Binder design against RPR2, one mutation at a time

The target is RPR2 from Hepatospora eriocheir, possibly a single domain of it: MKKNNISVLEQINYLYKLAIKFPENKSFIKKIVNLTNHNQIKLGKLKRTICFKCNKVLILNKNLLMNYIKKESGFGLSRKCTECQSEKFYVFRNKK
The starting binder is a minibinder of 81 residues: NHHHSPAEAAELADMLVGAIKSLHNLGLLPEHVMRRARRSVRRRHRRGESVDRIIDAATRIIRRFSPDVAQVFENAARKMQ

Predicted starting complex, target first:
């Protein structure tokens, strides 16, 4: 029933805020992961703001670095967690 | 200040719009800031403003929300030139 998913989404938002406020406590992100798996919820854009290796919210210029990338295949942004060095590329334009 | 042909300026404006959208898609800009910054790029390009002025105006819009995100945008925009 969708009513139960709304309550779970509210719990996820609360845990997310706690993870920002208490970044050394890794249990909040771990609980979000458990809730999403158990309830088969997709985080959407919220997922892109979390380092799941470090169980921390990524905060620009604290544990998150962003760089412009120009490659033969296109242009994009690099998103890098500075704690585990995990890096992802988000292409926003393909080169001709 | 860089000198750009009309075709180069059009391509750079499209790249700037894409970069702004990517920042939104990564959770770094709220939708209203993204829309306002993209609209500024397109409007100023139509008016024939230089790419440098287009970058400065969009950077200012983003900076009112977050100086850190504006720095990412401005660095990317300068590297596109």
């Amino acid at each position: 029933m969708k009513k139960n998913n709304i309550s779970v989404l509210e719990q996820i938002n609360y845990l997310y805020k706690l993870a920002i406020k208490f970044p050394e406590n890794k249990s909040f992100i771990k609980k979000i992961v458990n809730l999403t798996n158990h309830n088969q919820i997709k985080l959407g854009k919220l997922k892109r703001t979390i380092c799941f290796k470090c169980n921390k919210v990524l905060i620009l210029n604290k544990n998150l670095l962003m760089n412009y990338i120009k490659k033969e295949s296109g242009f994009g942004l690099s998103r890098k967690c500075t704690e585990c060095q995990s890096e992802k590329f988000y292409v926003f334009r393909n080169k001709k | 200040n860089h000198h750009h042909s009309p075709a180069e300026a059009a391509e750079l404006a499209d790249m700037l719009v894409g970069a702004i959208k990517s920042l939104h898609n990564l959770g770094l800009l709220p939708e209203h800031v993204m829309r306002r910054a993209r609209r500024s790029v397109r409007r100023r390009h139509r008016r024939g403003e230089s790419v440098d002025r287009i970058i400065d105006a969009a950077t200012r819009i983003i900076r009112r929300f977050s100086p850190d995100v504006a720095q990412v945008f401005e660095n990317a925009a300068r590297k596109m030139q």
The structures here are predicted, and each verdict on binding is computed from the interface in those models; none of it is measured.

What happens when Lys79→Arg is made in helix 4 of the binder, the first running best being the starting design itself? Lys79 lies against the target's Tyr68, a strand residue, so the mutation swaps one long, positively charged side chain for another.

Predicted affinity stays about the same, and the running best keeps Lys79. Arg79 rests on Tyr68 just as the lysine does, and elsewhere the binder's Glu11 gains a salt bridge with the target's Arg93. The likely reason for so little change is that charge and reach are both largely preserved.

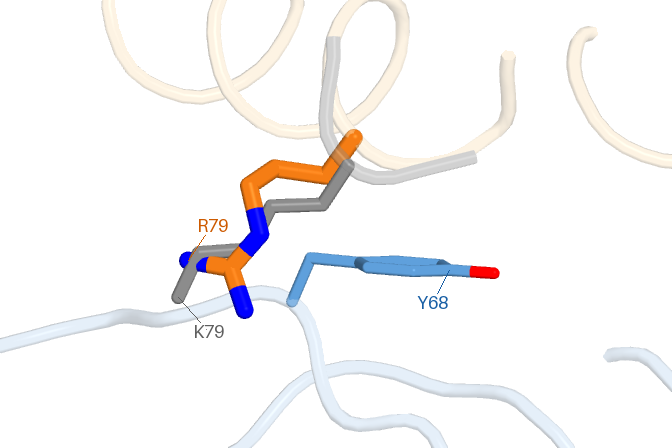
Close-up of Lys79→Arg beside the target's Tyr68, with the old side chain in gray, the new one in orange and the target in blue. Here and below, any dashes link polar atoms that lie close in one sampled model; the text goes by what most predictions agree on, which may be fewer bonds.

Does a side chain matter where the starting design has none? Gly27 sits in the loop after helix 1, only just within reach of the target's Thr49. The mutation is Gly27→Met, which puts a long, flexible, nonpolar side chain there.

Predicted affinity increases, and Met27 becomes part of the running best. The methionine now packs against Lys45, Leu46 and Thr49, all in helical parts of the target. Nearby, the binder's Asn25 gains a hydrogen bond to Lys45 and its Leu26 touches Arg48. A plausible reason is that the added nonpolar surface covers a patch of target that glycine leaves open.

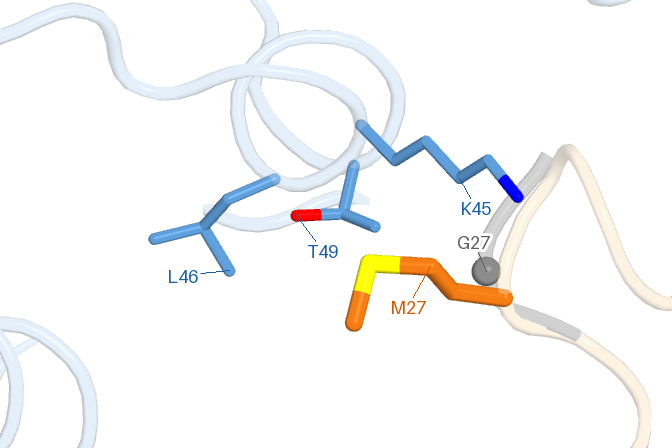
Close-up of Gly27→Met with the target's Lys45, Leu46 and Thr49.

How does the interface respond to a negative charge near the end of helix 4? Met80 packs between two aromatic residues of the target, Tyr68 and Phe92. The mutation is Met80→Glu.

Predicted affinity decreases sharply, so Met80 stays. The model no longer places the binder on the target with any certainty, which means that no contacts can be read for Glu80. The likely cause is the exchange of a nonpolar side chain for a charged one in an aromatic setting.

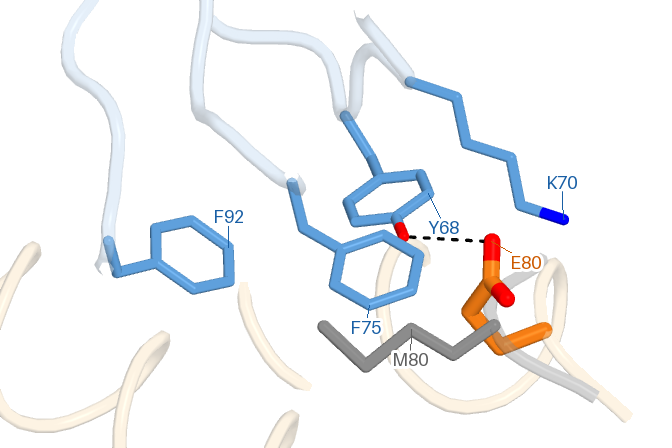
Close-up of Met80→Glu with nearby target residues including Tyr68 and Phe92.

What if a side chain at the edge of the interface is trimmed? Val69, in helix 4, comes only marginally close to the target's Leu60, a loop residue. The mutation is Val69→Ala.

There is no real change in predicted affinity, and the running best keeps valine. Ala69 has the same marginal contact with Leu60. Two contacts appear elsewhere, a salt bridge from the binder's Glu11 to Arg93 and packing of its Leu28 on Leu60, without a visible benefit. Since valine contributes so little contact here, losing part of it probably costs little.

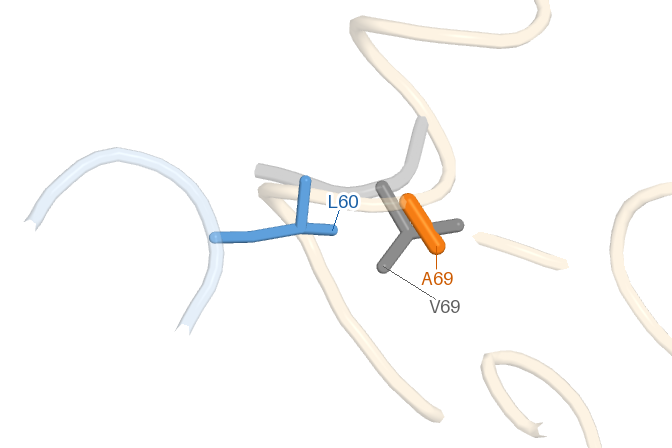
Close-up of Val69→Ala near the target's Leu60.

Can histidine stand in for aspartate one position earlier? Asp68 packs on the target's Leu60 and makes a hydrogen bond to Asn61, both in a loop. The mutation is Asp68→His, which brings in a larger, aromatic ring.

It cannot, according to the prediction: affinity decreases by a large margin, and Asp68 remains. His68 has only slight contact with Leu60 and Asn61, the hydrogen bond is gone, and the binder's Val72 loses its packing on Met66. The loss of that hydrogen bond is a probable part of the cost.

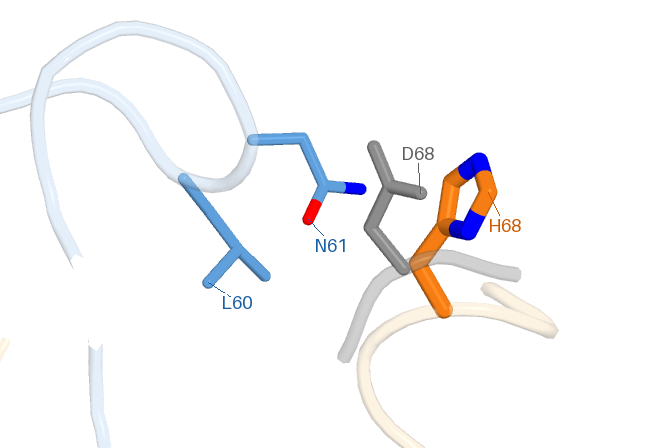
Close-up of Asp68→His with the target's Leu60 and Asn61.

If trimming position 69 is one test, what does enlarging it do? In the running best Val69 still has only its faint contact with the target's Leu60. The mutation is Val69→Leu, which adds a little nonpolar bulk.

Predicted affinity falls steeply, and valine is kept. Leu69 does pack on Leu60, but other contacts disappear: the binder's Asn25 loses its hydrogen bond to Lys45, Met27 its packing on Leu46, and Asp68 its packing on Leu60. The extra size may disturb the fit around it, so that one contact is gained at the expense of several.

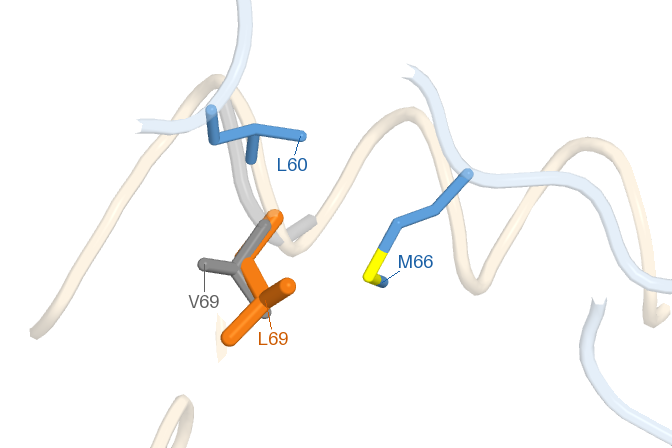
Close-up of Val69→Leu with the target's Leu60 and Met66.

Would an aromatic ring do any differently at the same place? The old residue is again Val69, just grazing the target's Leu60, and the mutation is Val69→Phe.

Predicted affinity again decreases greatly, leaving Val69 in place. Phe69 packs on Leu60, while the binder's Leu26 gains contact with Leu77 and its Leu28 with Thr49. A list of contacts that only grows does not explain such a drop. Side-chain size is a possible reason, since the smaller alanine is tolerated here and both larger residues are not.

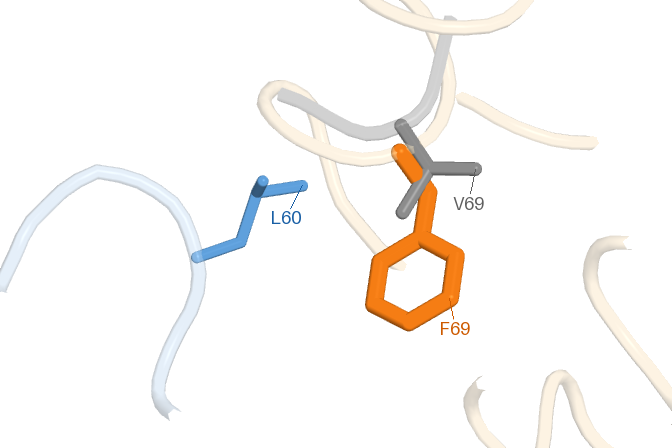
Close-up of Val69→Phe beside the target's Leu60.

Can a residue that does not touch the target still matter? Ile20, in helix 1, makes no lasting contact with RPR2. The mutation is Ile20→Leu, a change of shape with the same atoms and the same nonpolar character.

The prediction is yes: affinity increases, and Leu20 joins Met27 in the running best. Leu20 itself still has no lasting contact with the target. The one gain is elsewhere, where the binder's Met15 now packs on Tyr68. An indirect effect through the binder's own packing is possible, but the contacts do not establish it.

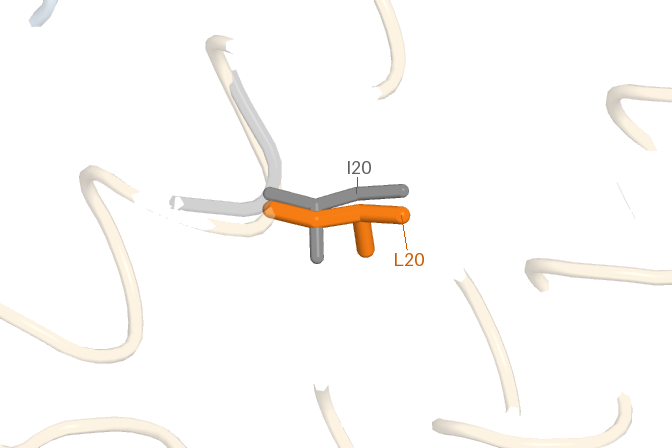
Close-up of Ile20→Leu, where no target residue is close enough to be drawn.

How much does the length of the side chain at position 15 count? Met15, in helix 1, packs on Tyr68 and Phe75 of the target in the running best. The mutation is Met15→Val, nonpolar still but shorter and branched.

Predicted affinity drops a long way, and methionine stays. Val15 contacts Phe92 and Arg93 instead, and the packing on Tyr68 and Phe75 is lost. The shorter side chain probably cannot fill the same space between the aromatic residues.

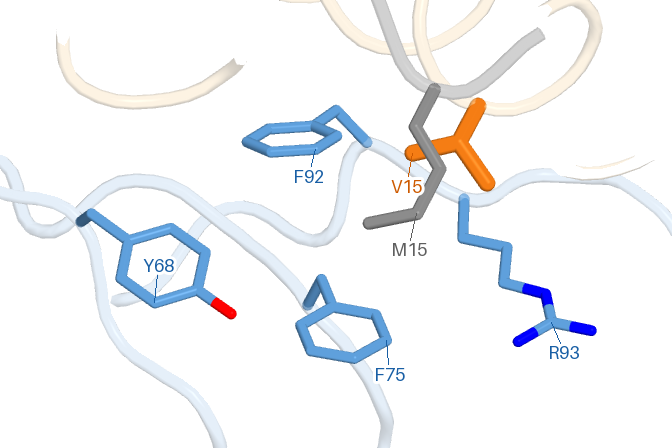
Close-up of Met15→Val with target residues Tyr68, Phe75, Phe92 and Arg93.

Is position 68 better served by a purely nonpolar side chain? Asp68 packs on the target's Leu60 and holds a hydrogen bond to Asn61. The mutation is Asp68→Leu, which keeps a moderate size but removes the polar group.

Predicted affinity decreases, though less severely than with histidine, and Asp68 is retained. Leu68 packs on both Leu60 and Asn61, so there is no shortage of contact. What it cannot supply is the side-chain hydrogen bond, and that is the likely reason for the loss.

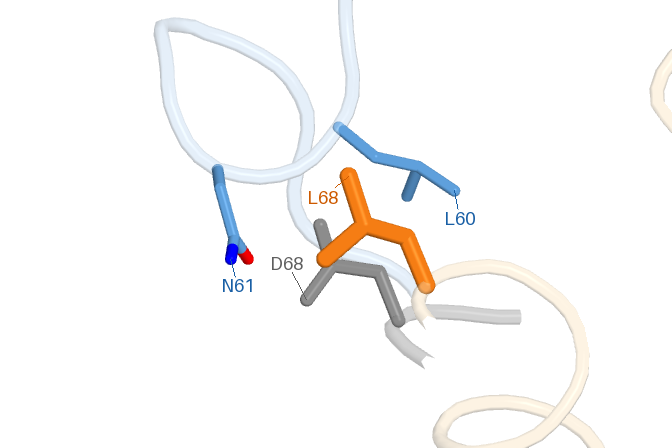
Close-up of Asp68→Leu with the target's Leu60 and Asn61.

What does one added hydroxyl group do at position 76? Ala76, in helix 4, packs its small side chain on the target's Tyr68. The mutation is Ala76→Ser, nearly the same size but polar.

Predicted affinity decreases, and the running best goes on with alanine. Ser76 still packs on Tyr68, so the contacts do not account for the result. A polar group may simply suit this spot less well than a nonpolar one.

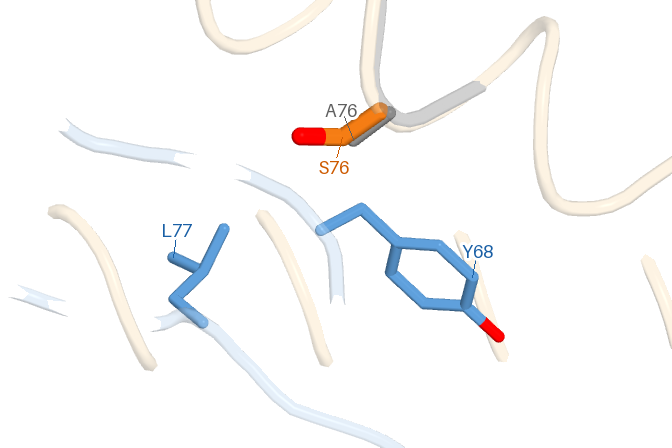
Close-up of Ala76→Ser with the target's Tyr68 and Leu77.

What if position 15 is given more bulk rather than less? Met15 lies on the target's Tyr68 and Phe75, where a large aromatic side chain might find partners. The mutation is Met15→Trp.

There is a large decrease in predicted affinity, and Met15 holds its place. Trp15 packs on the same two residues, Tyr68 and Phe75, so the contact list does not show what goes wrong. Size is one reading that fits both trials here: valine may be too small and tryptophan too large and rigid for a space that methionine fills.

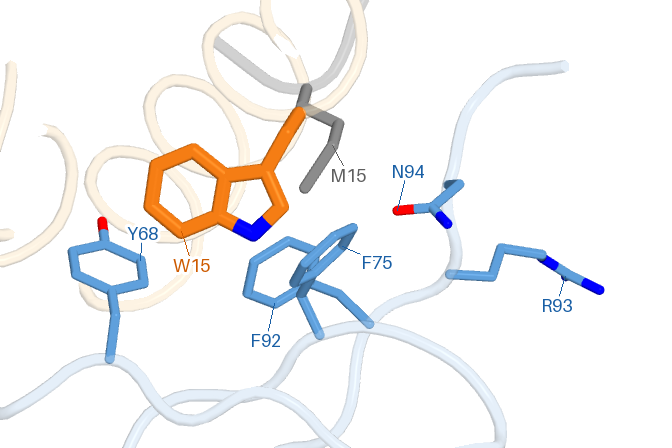
Close-up of Met15→Trp with nearby target residues including Tyr68 and Phe75.

Is the negative charge at position 68 enough by itself? Asp68 packs on the target's Leu60 and is hydrogen-bonded to Asn61. The mutation is Asp68→Glu, which keeps the charge and makes the side chain longer.

Not by this prediction, in which affinity decreases and aspartate is kept. Glu68 still packs on Leu60, but the hydrogen bond to Asn61 is absent. Length seems to matter as well as charge, presumably because the longer side chain does not keep that bond.

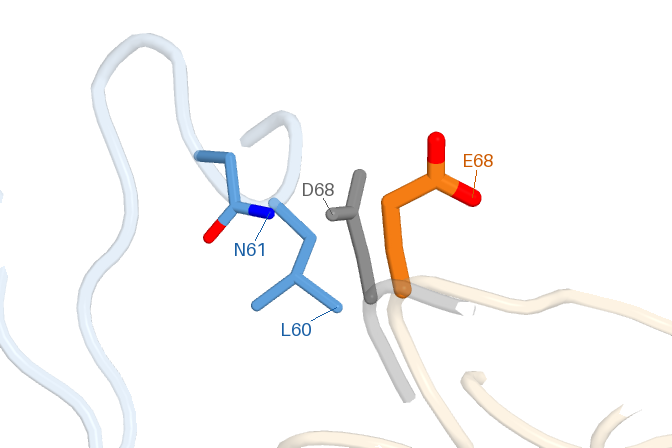
Close-up of Asp68→Glu with the target's Leu60 and Asn61.

Does the middle of helix 1 have room for a larger nonpolar residue? Ser22 is small and polar, and it packs on Phe92 of the target. The mutation is Ser22→Leu.

Predicted affinity increases, and Leu22 enters the running best alongside Met27 and Leu20. The leucine keeps the contact with Phe92 and adds Leu77 and Tyr90, all of them strand residues. The probable reason is that a larger nonpolar side chain covers more of this nonpolar and aromatic surface.

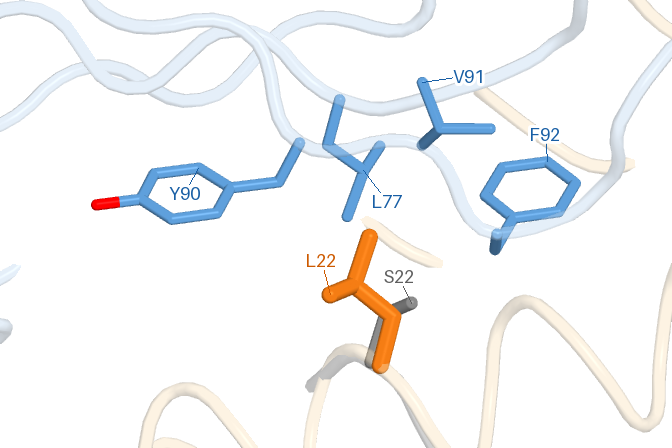
Close-up of Ser22→Leu with target residues including Leu77, Tyr90 and Phe92.

Can a large aromatic residue improve the edge of the interface near Arg93? Asp14, in helix 1, comes only slightly into contact with that target residue. The mutation is Asp14→Trp, which trades a negative charge for a broad, mostly nonpolar side chain.

Predicted affinity decreases, so Asp14 stays. Trp14 does pack on Arg93, which makes this another case where more contact does not bring a better prediction. Removing a negative charge close to a positive one may be part of the reason, but the contacts do not settle it.

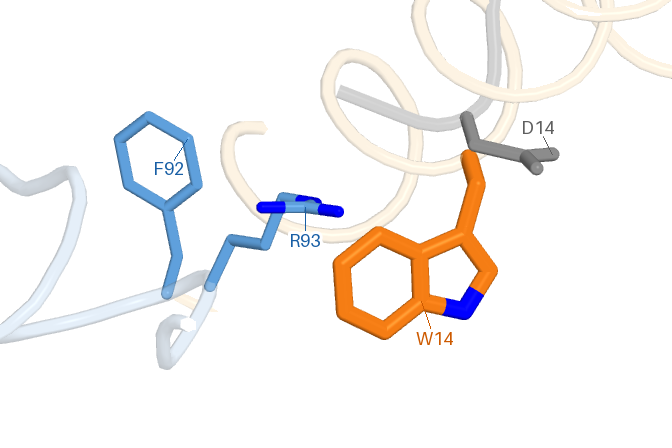
Close-up of Asp14→Trp with the target's Phe92 and Arg93.

How much is a salt bridge worth at position 11? In the running best, Glu11 of helix 1 pairs with the target's Arg93. The mutation is Glu11→Leu, which removes the charge altogether.

Predicted affinity is practically unchanged, and the running best keeps glutamate. Leu11 packs on Arg93 in place of the salt bridge. Nonpolar contact with the long arginine side chain may roughly make up for the lost pairing of charges.

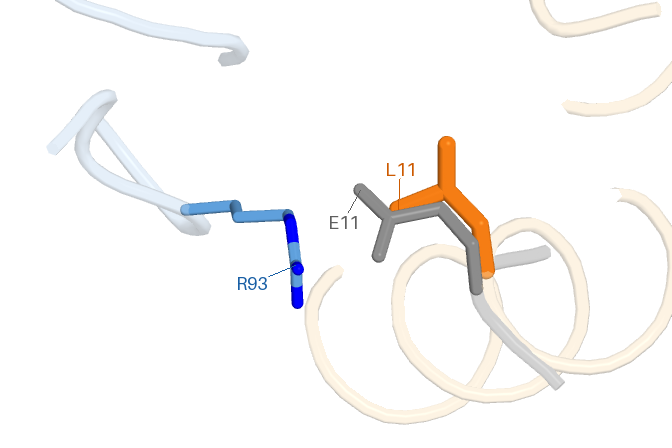
Close-up of Glu11→Leu with the target's Arg93.

Is it the charge of Asp68 that counts, or its ability to hydrogen-bond? Asp68 now packs on the target's Leu60 and Asn61 and has its hydrogen bond to Asn61. The mutation is Asp68→Asn, nearly the same in size but neutral.

Predicted affinity holds steady, and aspartate remains in the running best. Asn68 keeps all of these contacts, including the hydrogen bond. This suggests that the bond and a compact side chain matter more here than the negative charge, which also fits the results with histidine, leucine and glutamate.

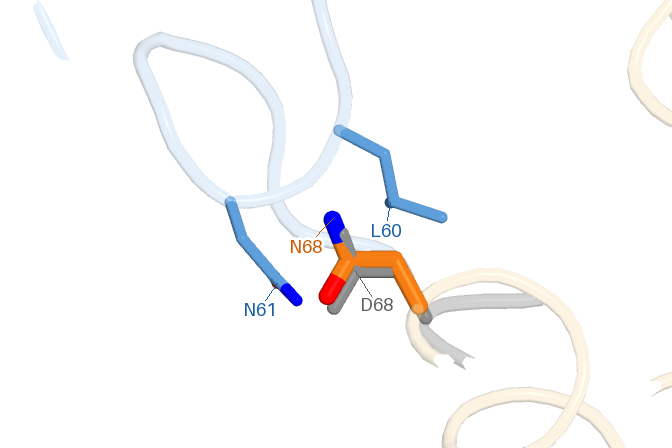
Close-up of Asp68→Asn with the target's Leu60 and Asn61.

What is lost if position 22 goes back to a small side chain, this time a nonpolar one? Leu22 packs on Leu77, Tyr90 and Phe92 of the target. The mutation is Leu22→Ala.

Predicted affinity decreases, and leucine is kept. Ala22 reaches only Phe92. Elsewhere the binder's Glu11 loses its salt bridge with Arg93 and Asp68 its packing on Asn61. Being nonpolar is apparently not sufficient at this position; the side chain probably also needs the size to cover its neighbors.

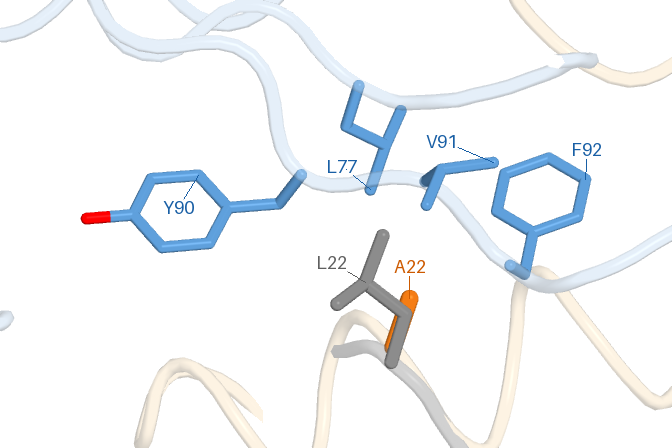
Close-up of Leu22→Ala with target residues including Leu77, Tyr90 and Phe92.

If size helps at position 22, does still more of it help further? Leu22 again starts from its contacts with the target's Leu77, Tyr90 and Phe92. The mutation is Leu22→Phe, which introduces an aromatic ring.

Predicted affinity decreases markedly, and Leu22 stays in the running best. Phe22 keeps all three contacts and adds Met66, which the binder's Leu23 and Leu26 now touch too. Against this, Glu11 loses its salt bridge with Arg93, Leu23 its packing on Leu77, and Asn25 its hydrogen bond to Lys45. The ring may be too bulky to fit without shifting its surroundings.

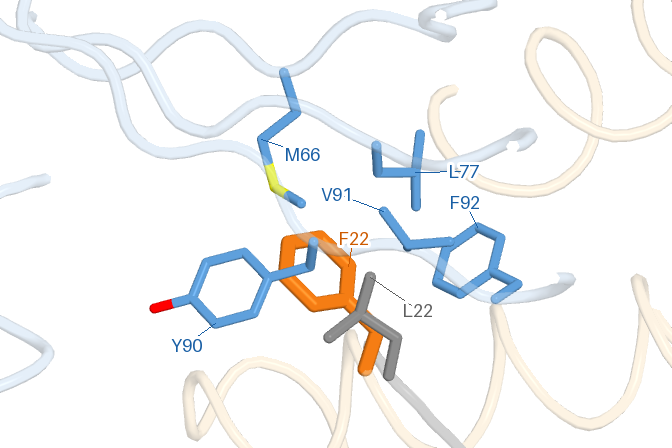
Close-up of Leu22→Phe with target residues including Met66, Leu77, Tyr90 and Phe92.

The overall best is therefore the starting design with three mutations, Gly27→Met, Ile20→Leu and Ser22→Leu, and its predicted affinity is far higher than that of the start: NHHHSPAEAAELADMLVGALKLLHNLMLLPEHVMRRARRSVRRRHRRGESVDRIIDAATRIIRRFSPDVAQVFENAARKMQ

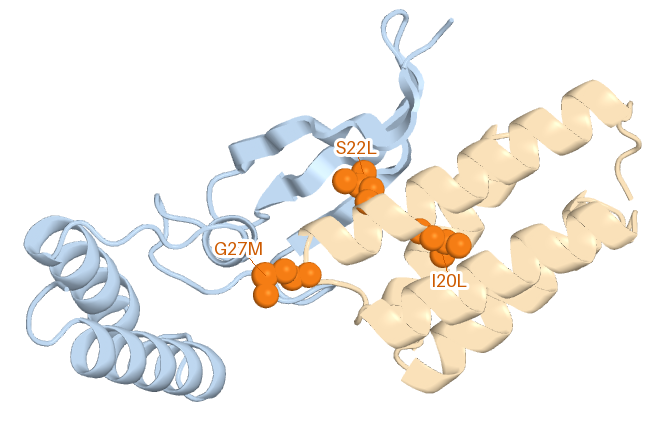
The whole complex, with the target in pale blue, the binder in pale orange and the side chains that differ from the start as orange spheres.

What, then, does this target want from a binder? The predictions favor a mostly nonpolar face on helices 1 and 4, set against the target's strand residues Met66, Tyr68, Phe75, Leu77, Tyr90 and Phe92. In helix 1, position 15 favors methionine over both valine and tryptophan, and position 22 favors leucine over serine, alanine and phenylalanine. Medium-sized, nonpolar side chains do best at both. In helix 4, position 80 favors methionine over glutamate, and position 76 favors alanine over serine, though the contacts do not show why.

The edges ask for something more specific. Position 68 needs a compact side chain that keeps the hydrogen bond to the target's Asn61; aspartate and asparagine do about equally well, while histidine, leucine and glutamate lose the bond and fare worse. Position 27 gains from methionine in place of glycine, beside Lys45, Leu46 and Thr49. Leucine at position 20 is also favored over isoleucine, for reasons the contacts leave open. Arginine serves as well as lysine at position 79, and leucine as well as glutamate at position 11, so the salt bridge to Arg93 seems optional.

Ala19, Leu23, Asn25, Leu26, Leu28 and Val72 of the binder also touch the target in the best model, but no mutation tests them directly.

The predictions advise against a charge at position 80, residues larger than valine at position 69, and tryptophan at position 14. They also warn against counting contacts as proof of improvement: phenylalanine at 69 and tryptophan at 14 both add contacts, and both lower the predicted affinity.